The site on this DUF177 domain-containing protein, from a Rhodothermaceae bacterium, mixes oily side chains with charged ones across helices, strands and loops. A binder has to cover the nonpolar patches while leaving each nearby charge either a partner or access to water.

Target sequence: MLKVDLTEPQGGQFELVASDLDLDPEIFSNIQVNLEVKQSDDTLRVTIGIQSDALLECDRTLKEFVKPIGNSHELLLLRNGQEPDADVAMEQIELEPRQRVLDLTSIARDTLILAVPVRKVAPEAEEMQIQTVFGAPAEESDHRWSALLAMREEQANKY

Starting minibinder, 68 residues: SLSDKEIGMIYLKLMNILLNAGKFKELEKVIEEFEEFLKNAKMPMYFRQHFEMNAEEFRKELEEKLSQ

The predicted pose of the binder on its target:
């Protein structure tokens, strides 16, 4: 659980376990969060830096490997009825007048998830060549592909 | 039911699998579907930017593979 006390806003460094972010502890470990808080006039600027070790599966060898990942995200917290500025590209959150706490758990979770690489190649596999059979259907080893296609088709049928 | 963020993550995983398997015709179709999905999806700006960047990267990878 990651919260900012809006009555006395302060940054800090936090060690989290995966369950604190509703994440799988078999995948995410050594989670470190750094919060920076800067107050200017009627706004609070919060920067969330997050790092973790992630257990990934190599796309080329299908072996598991651990990769350190990290990401950051910036927020503008708007106080005193200040409205969002459409010209500002940063995420802006309107605070309620009496709001005393901002829960950053969901945003921290999202920030870390977005750091997981889409293409996963272990360092020792970067120079390997993997023979690809063009035009031939993948046999039983492509069960992941079939499952993802079924999920996509299920979503399409809803619309 | 899956949120649009979760659906987008499934698309990224699917495109990666198709690229690695050399299924380029299917990959091209899925990229097009993903881009159409993003037009109507509801998600925070940083997710949308992430997904759009990855779609472009998959298009570049596909074009490179087809030119080989």
């Amino acid at each position: 659980m990651l919260k900012v006390d809006l009555t006395e806003p302060q940054g800090g460094q936090f060690e989290l376990v995966a369950s604190d972010l509703d994440l799988d502890p078999e995948i995410f470990s050594n989670i470190q969060v750094n919060l920076e808080v800067k107050q200017s006039d009627d706004t609070l600027r919060v920067t969330i830096g997050i790092q973790s070790d992630a257990l990934l599966e190599c796309d080329r060898t299908l072996k598991e490997f651990v990769k350190p990942i990290g990401n950051s995200h910036e927020l503008l917290l708007l106080r005193n009825g200040q409205e969002p500025d459409a010209d500002v590209a940063m995420e802006q959150i309107e605070l309620e007048p009496r709001q005393r706490v901002l829960d950053l758990t969901s945003i921290a979770r999202d920030t870390l998830i977005l750091a997981v690489p889409v293409r996963k190649v272990a360092p020792e596999a970067e120079e390997m060549q993997i023979q690809t059979v063009f035009g031939a259907p993948a046999e039983e080893s492509d069960h992941r592909w079939s499952a993802l296609l079924a999920m996509r088709e299920e979503q399409a049928n809803k619309y | 039911s899956l949120s649009d963020k979760e659906i987008g993550m499934i698309y990224l995983k699917l495109m990666n699998i198709l690229l690695n398997a050399g299924k380029f015709k299917e990959l091209e179709k899925v990229i097009e579907e993903f881009e159409e999905f993003l037009k109507n999806a509801k998600m925070p700006m940083y997710f949308r930017q992430h997904f759009e960047m990855n779609a472009e990267e998959f298009r570049k990878e596909l074009e490179e593979k087809l030119s080989q």

Nothing here has been assayed: the structures and all effects on binding are a model's predictions.

## Trial 1: I17L

If you try I17L in the binder's first helix, what outcome do you anticipate?

Result: Essentially no change in predicted binding. Isoleucine rests against the target's R144 and W145; leucine keeps R144 and trades W145 for L148. One nonpolar contact seems to stand in for another, and the starting design remains the running best.

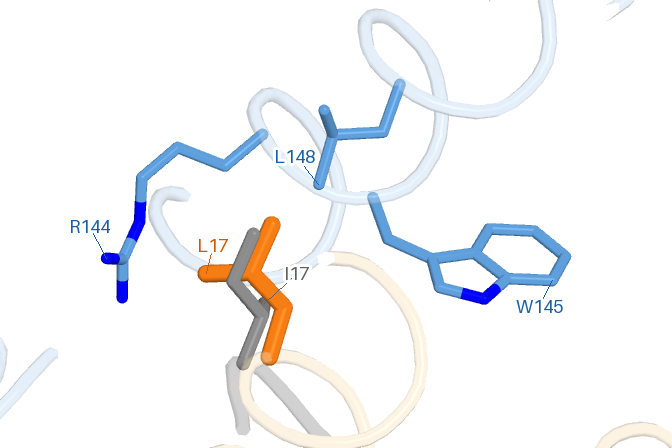
I17L near target R144, W145 and L148, with the old side chain gray, the new one orange and target residues blue. Dashes in these pictures mark polar contacts in a single prediction; a bond that most other predictions lack is treated as absent in the text.

## Trial 2: F58Y

If the running best acquires F58Y in helix 3, which way does binding move?

Result: Sharply downward, the model predicts. Phenylalanine lies against the target's V118, whereas the tyrosine variant cannot be placed reliably on the target. The added hydroxyl may be costly to bury beside valine. F58 stays.

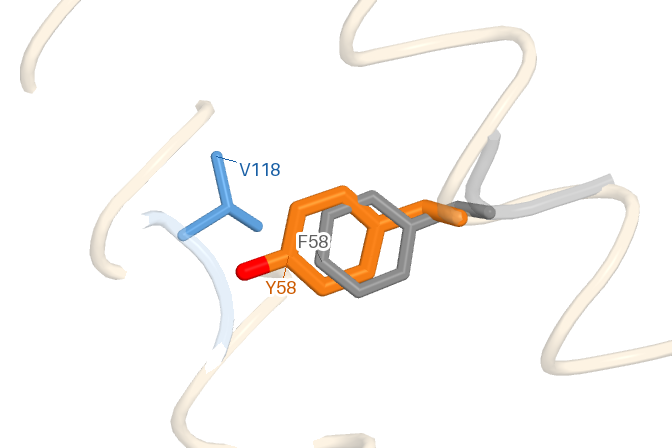
F58Y with target V118.

## Trial 3: L14W

Does L14W, in helix 1, hurt binding?

Result: No, it is predicted to be essentially neutral. Leucine touches the target's W145, L148 and L149. Tryptophan instead meets target R152, which the binder's Y11 stops touching. The larger ring appears to rearrange contacts without a net gain, so L14 stays.

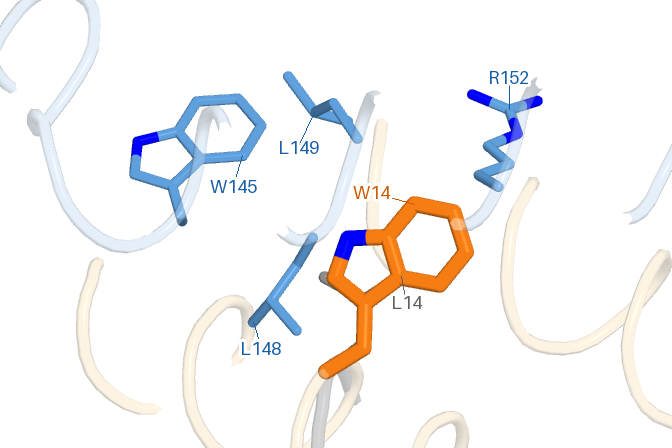
L14W with target W145, L148, L149 and R152.

## Trial 4: I10M

Is I10M, in helix 1, a good idea or a bad one?

Result: Neither, really; computed binding holds steady. Both side chains touch the target's M151, and the flexible methionine exchanges target L148 for R152. The trade looks even and is not carried forward.

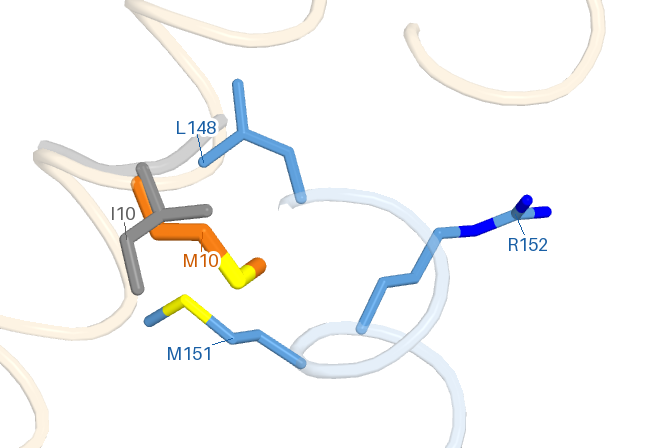
I10M with target L148, M151 and R152.

## Trial 5: N16T

Does N16T, in helix 1, make this a weaker binder?

Result: Yes, weaker by prediction. Asparagine hydrogen-bonds to the target's D59 and the backbone of V118, and lies against V118 and R119. Threonine only touches D59, probably because it is too short to bridge both partners. A new salt bridge from binder K23 to target D142 does not make up the loss, and N16 stays.

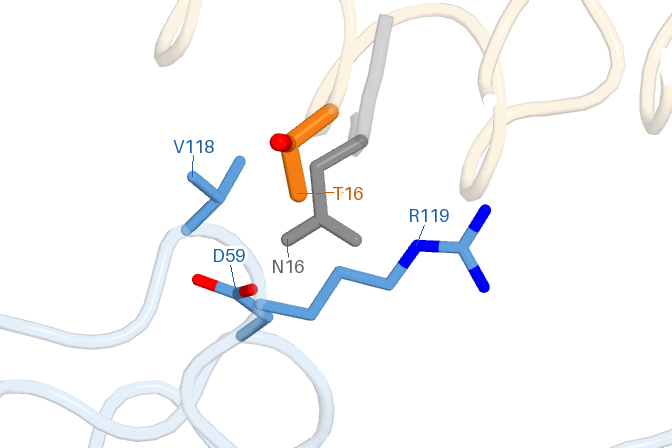
N16T with target D59, V118 and R119.

## Trial 6: N16E

How does the N16E variant bind compared with the running best?

Result: Far more weakly in the model, which finds no dependable bound arrangement. Asparagine's amide can donate hydrogen bonds to the target's D59 and V118 backbone. Glutamate lacks that donor and would bring a negative charge near D59, a likely source of repulsion. N16 is kept.

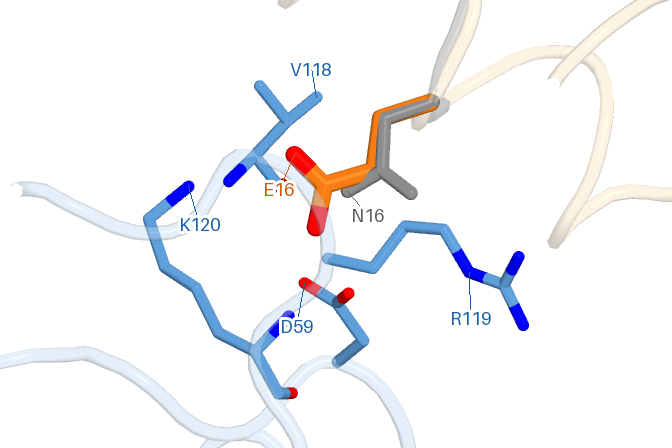
N16E, laid onto the earlier design's pose, with target D59, V118, R119 and K120.

## Trial 7: F47W

What would you anticipate from F47W, in helix 3?

Result: An improvement in predicted binding. Tryptophan keeps phenylalanine's contacts with the target's D110 and L114 and adds a hydrogen bond to D110. Nearby, binder M45 gains a backbone hydrogen bond to target E91. The indole plausibly suits this mixed patch, offering a broad face to the leucine and an NH to the aspartate. This variant becomes the running best.

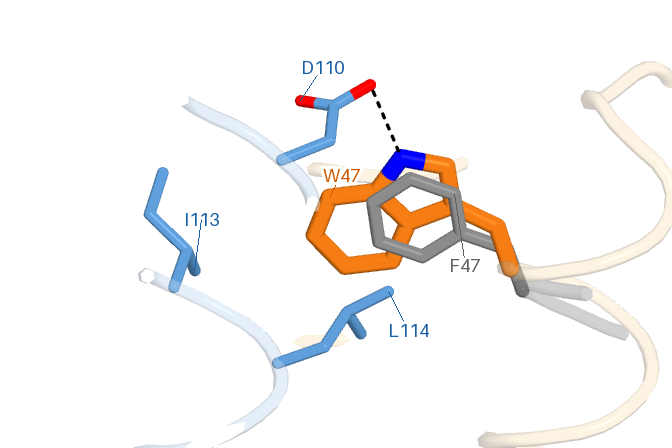
F47W with target D110, I113 and L114.

## Trial 8: M45F

Suppose the running best acquires M45F, also in helix 3. Where does binding go?

Result: Upward, by prediction. Methionine touches the target's A89, while phenylalanine spreads over A89, M90 and E91 and retains the backbone hydrogen bond to E91. Binder Y46 also gains contact with target I107. The flat ring probably gives this target loop a broader surface to rest on. F45 joins W47 in the running best.

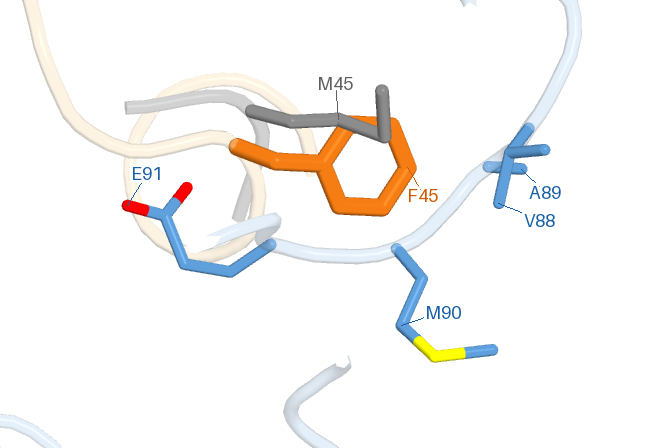
M45F with target V88, A89, M90 and E91.

## Trial 9: F45G

Would F45G hurt binding to the target?

Result: Yes, predicted binding suffers badly. The contacts with target A89, M90 and E91 disappear, backbone hydrogen bond included, and binder Y46 loses target I107. Glycine has no side chain to cover the loop and may also loosen the helix. F45 stays.

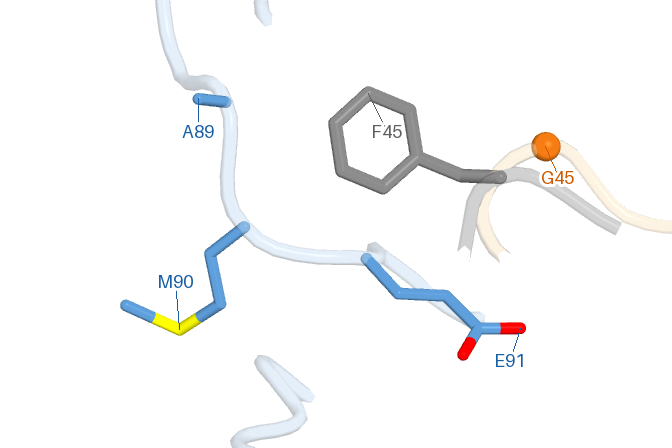
F45G with target A89, M90 and E91.

## Trial 10: I17V

What about I17V in helix 1: good or bad for binding?

Result: Neither; modelled binding is level. Isoleucine touches the target's W145 in the running best, and the smaller valine touches both R144 and W145. As with leucine, a similar aliphatic side chain seems to serve equally well. I17 stays.

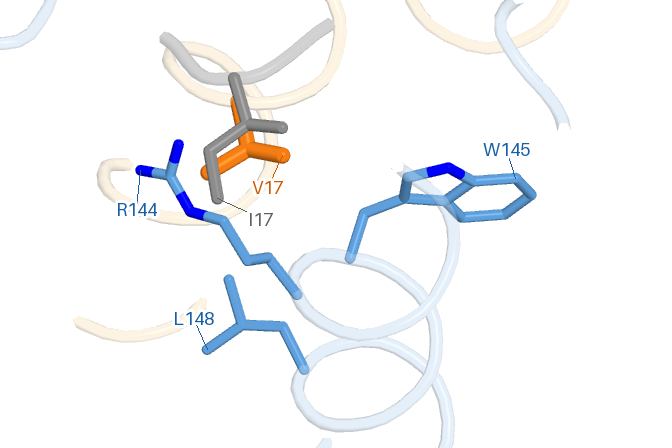
I17V with target R144, W145 and L148.

## Trial 11: L14I

Does L14I, in helix 1, weaken the binder?

Result: No, predicted binding is about the same. Isoleucine keeps leucine's contact with the target's L148 and swaps L149 for R152, while binder N20 gains a hydrogen bond to target R119. The extra bond brings no evident benefit, and the replacement is left out.

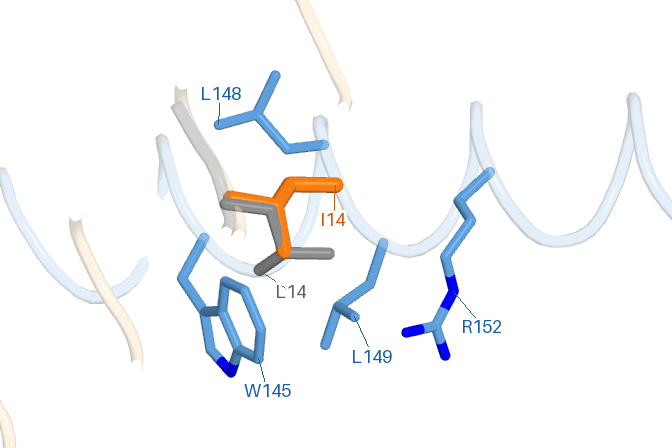
L14I with target W145, L148, L149 and R152.

## Trial 12: F45P

How does binding with F45P compare with that of the running best?

Result: It is predicted to be much weaker. Proline holds none of phenylalanine's contacts with target A89, M90 and E91, and binder Y46 no longer packs against target I107 or D110. Binder L14 picks up target W145, without rescuing the design. Proline's short reach and missing backbone NH may both contribute. F45 remains.

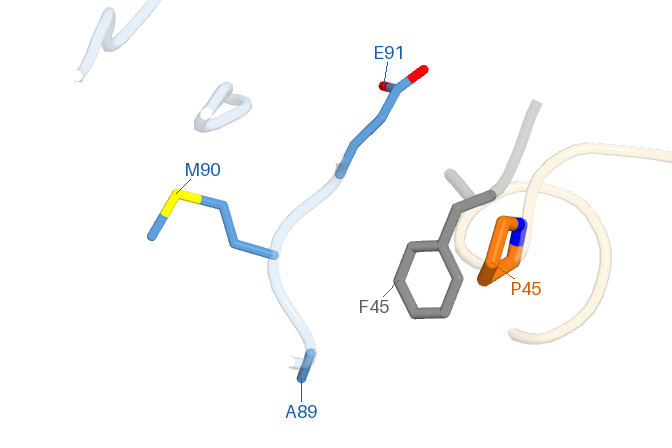
F45P with target A89, M90 and E91.

## Trial 13: M53Q

If you try M53Q in helix 3, what do you expect?

Result: Essentially no change in computed binding. Neither methionine nor the more polar glutamine makes lasting contact with the target, which probably explains the tolerance. Elsewhere, binder L14 gains contact with target W145. The running best keeps M53.

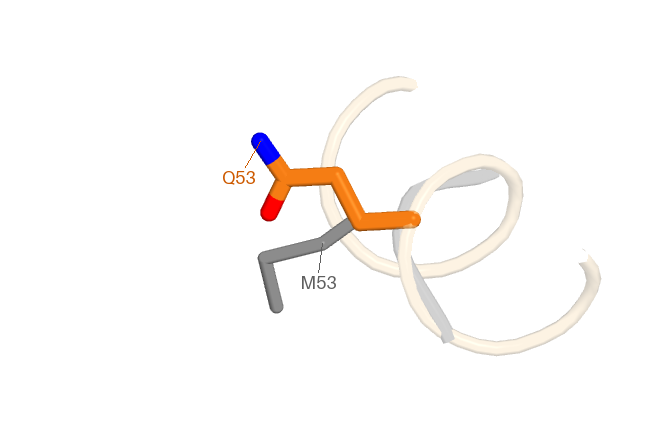
M53Q, with no target residue close enough to be drawn.

## Trial 14: W47I

If the running best takes on W47I, in which direction does binding move?

Result: Steeply downward, according to the model. Isoleucine still touches the target's D110 but loses the hydrogen bond to it and the contact with L114. The binder shifts: its Y46 leaves target I107, its N16 meets target V118, and its K5 approaches the like charge of target R109. A short, branched side chain apparently cannot fill the indole's place. W47 stays.

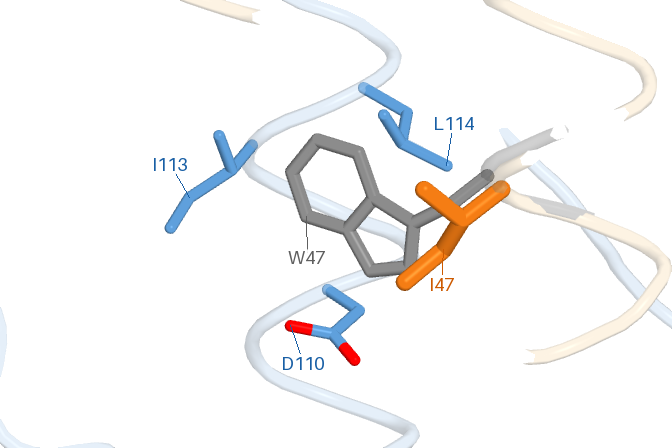
W47I with target D110, I113 and L114.

## Trial 15: E26W

Is E26W, in helix 2, harmful to binding?

Result: Yes, binding is predicted to suffer. Glutamate has no persistent target contact in the running best, while tryptophan lies against the target's D142 and W145, and the binder settles in a different position. Accommodating the ring may cost more than its new contacts return. E26 stays.

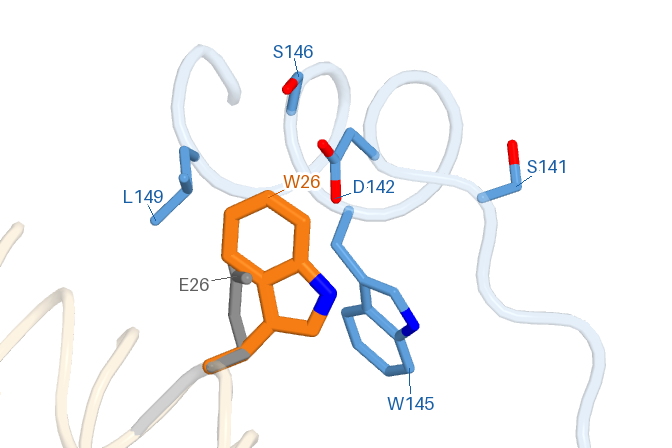
E26W, with the old binder laid onto the new pose, beside target S141, D142, W145, S146 and L149.

## Trial 16: W47M

W47M: good idea or bad idea?

Result: Bad idea; predicted affinity drops. Methionine preserves the packing against the target's D110 and L114 but cannot supply tryptophan's hydrogen bond to D110. Still reaching L114 may be why it costs less than isoleucine. W47 is retained.

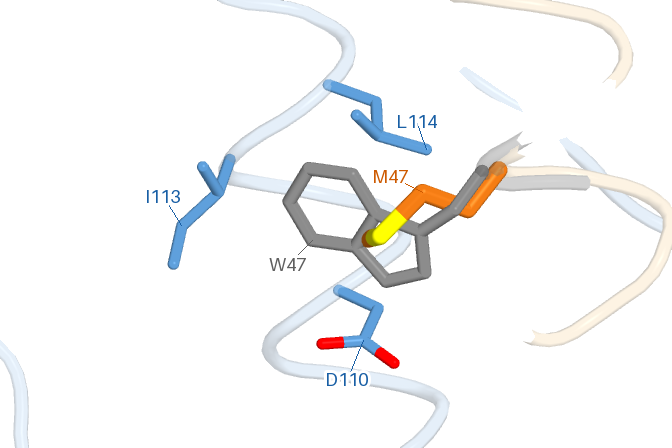
W47M with target D110, I113 and L114.

## Trial 17: F45E

Does F45E make the design a weaker binder?

Result: Yes, far weaker in the prediction. Glutamate gives up all of phenylalanine's contacts with target A89, M90 and E91, and binder Y46 loses target I107. A carboxylate is probably a poor match for two nonpolar residues and another acid. F45 stays.

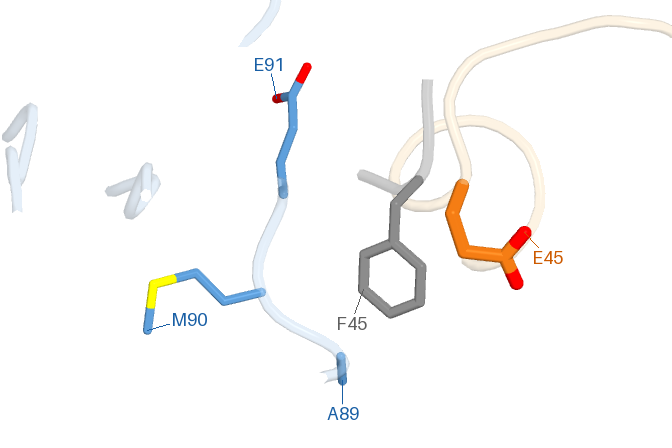
F45E with target A89, M90 and E91.

## What does this target want from a binder?

The overall best design carries M45F and F47W. It is predicted to bind far better than the starting design, and its interface is modelled with confidence.

Final sequence: SLSDKEIGMIYLKLMNILLNAGKFKELEKVIEEFEEFLKNAKMPFYWRQHFEMNAEEFRKELEEKLSQ

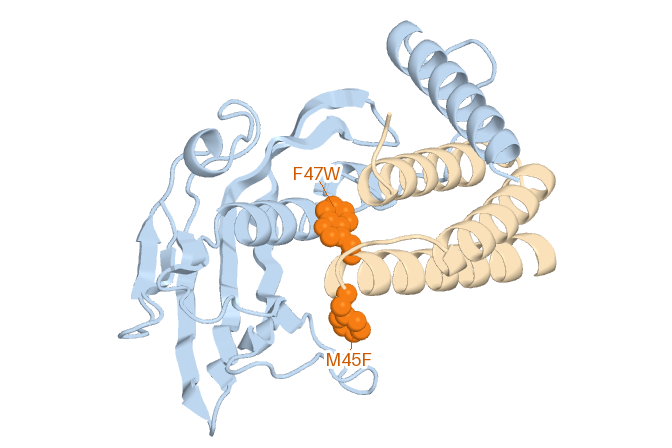
The final complex, with the target pale blue, the binder pale orange and the side chains changed by M45F and F47W as orange spheres.

The predictions favor three consecutive aromatic residues on the binder's helix 3. Position 45 does best with phenylalanine over the target's A89–E91 loop, and position 47 with tryptophan, which both covers target L114 and hydrogen-bonds to D110. Between them, Y46 touches the target's H73, E91, I107, D110 and L114, although no trial replaces it.

Around the target's D59 and V118, the predictions favor keeping the binder's hydrogen-bonding amide at 16 and its plain phenyl ring at 58. Binder positions 10, 14 and 17, which face the target's R144–R152 stretch, accept the nonpolar alternatives tried without improving, and position 53 tolerates glutamine.

The binder replacements to avoid, by these predictions, are glycine, proline or glutamate at 45, isoleucine or methionine at 47, threonine or glutamate at 16, tyrosine at 58, and tryptophan at 26, even though it adds contacts.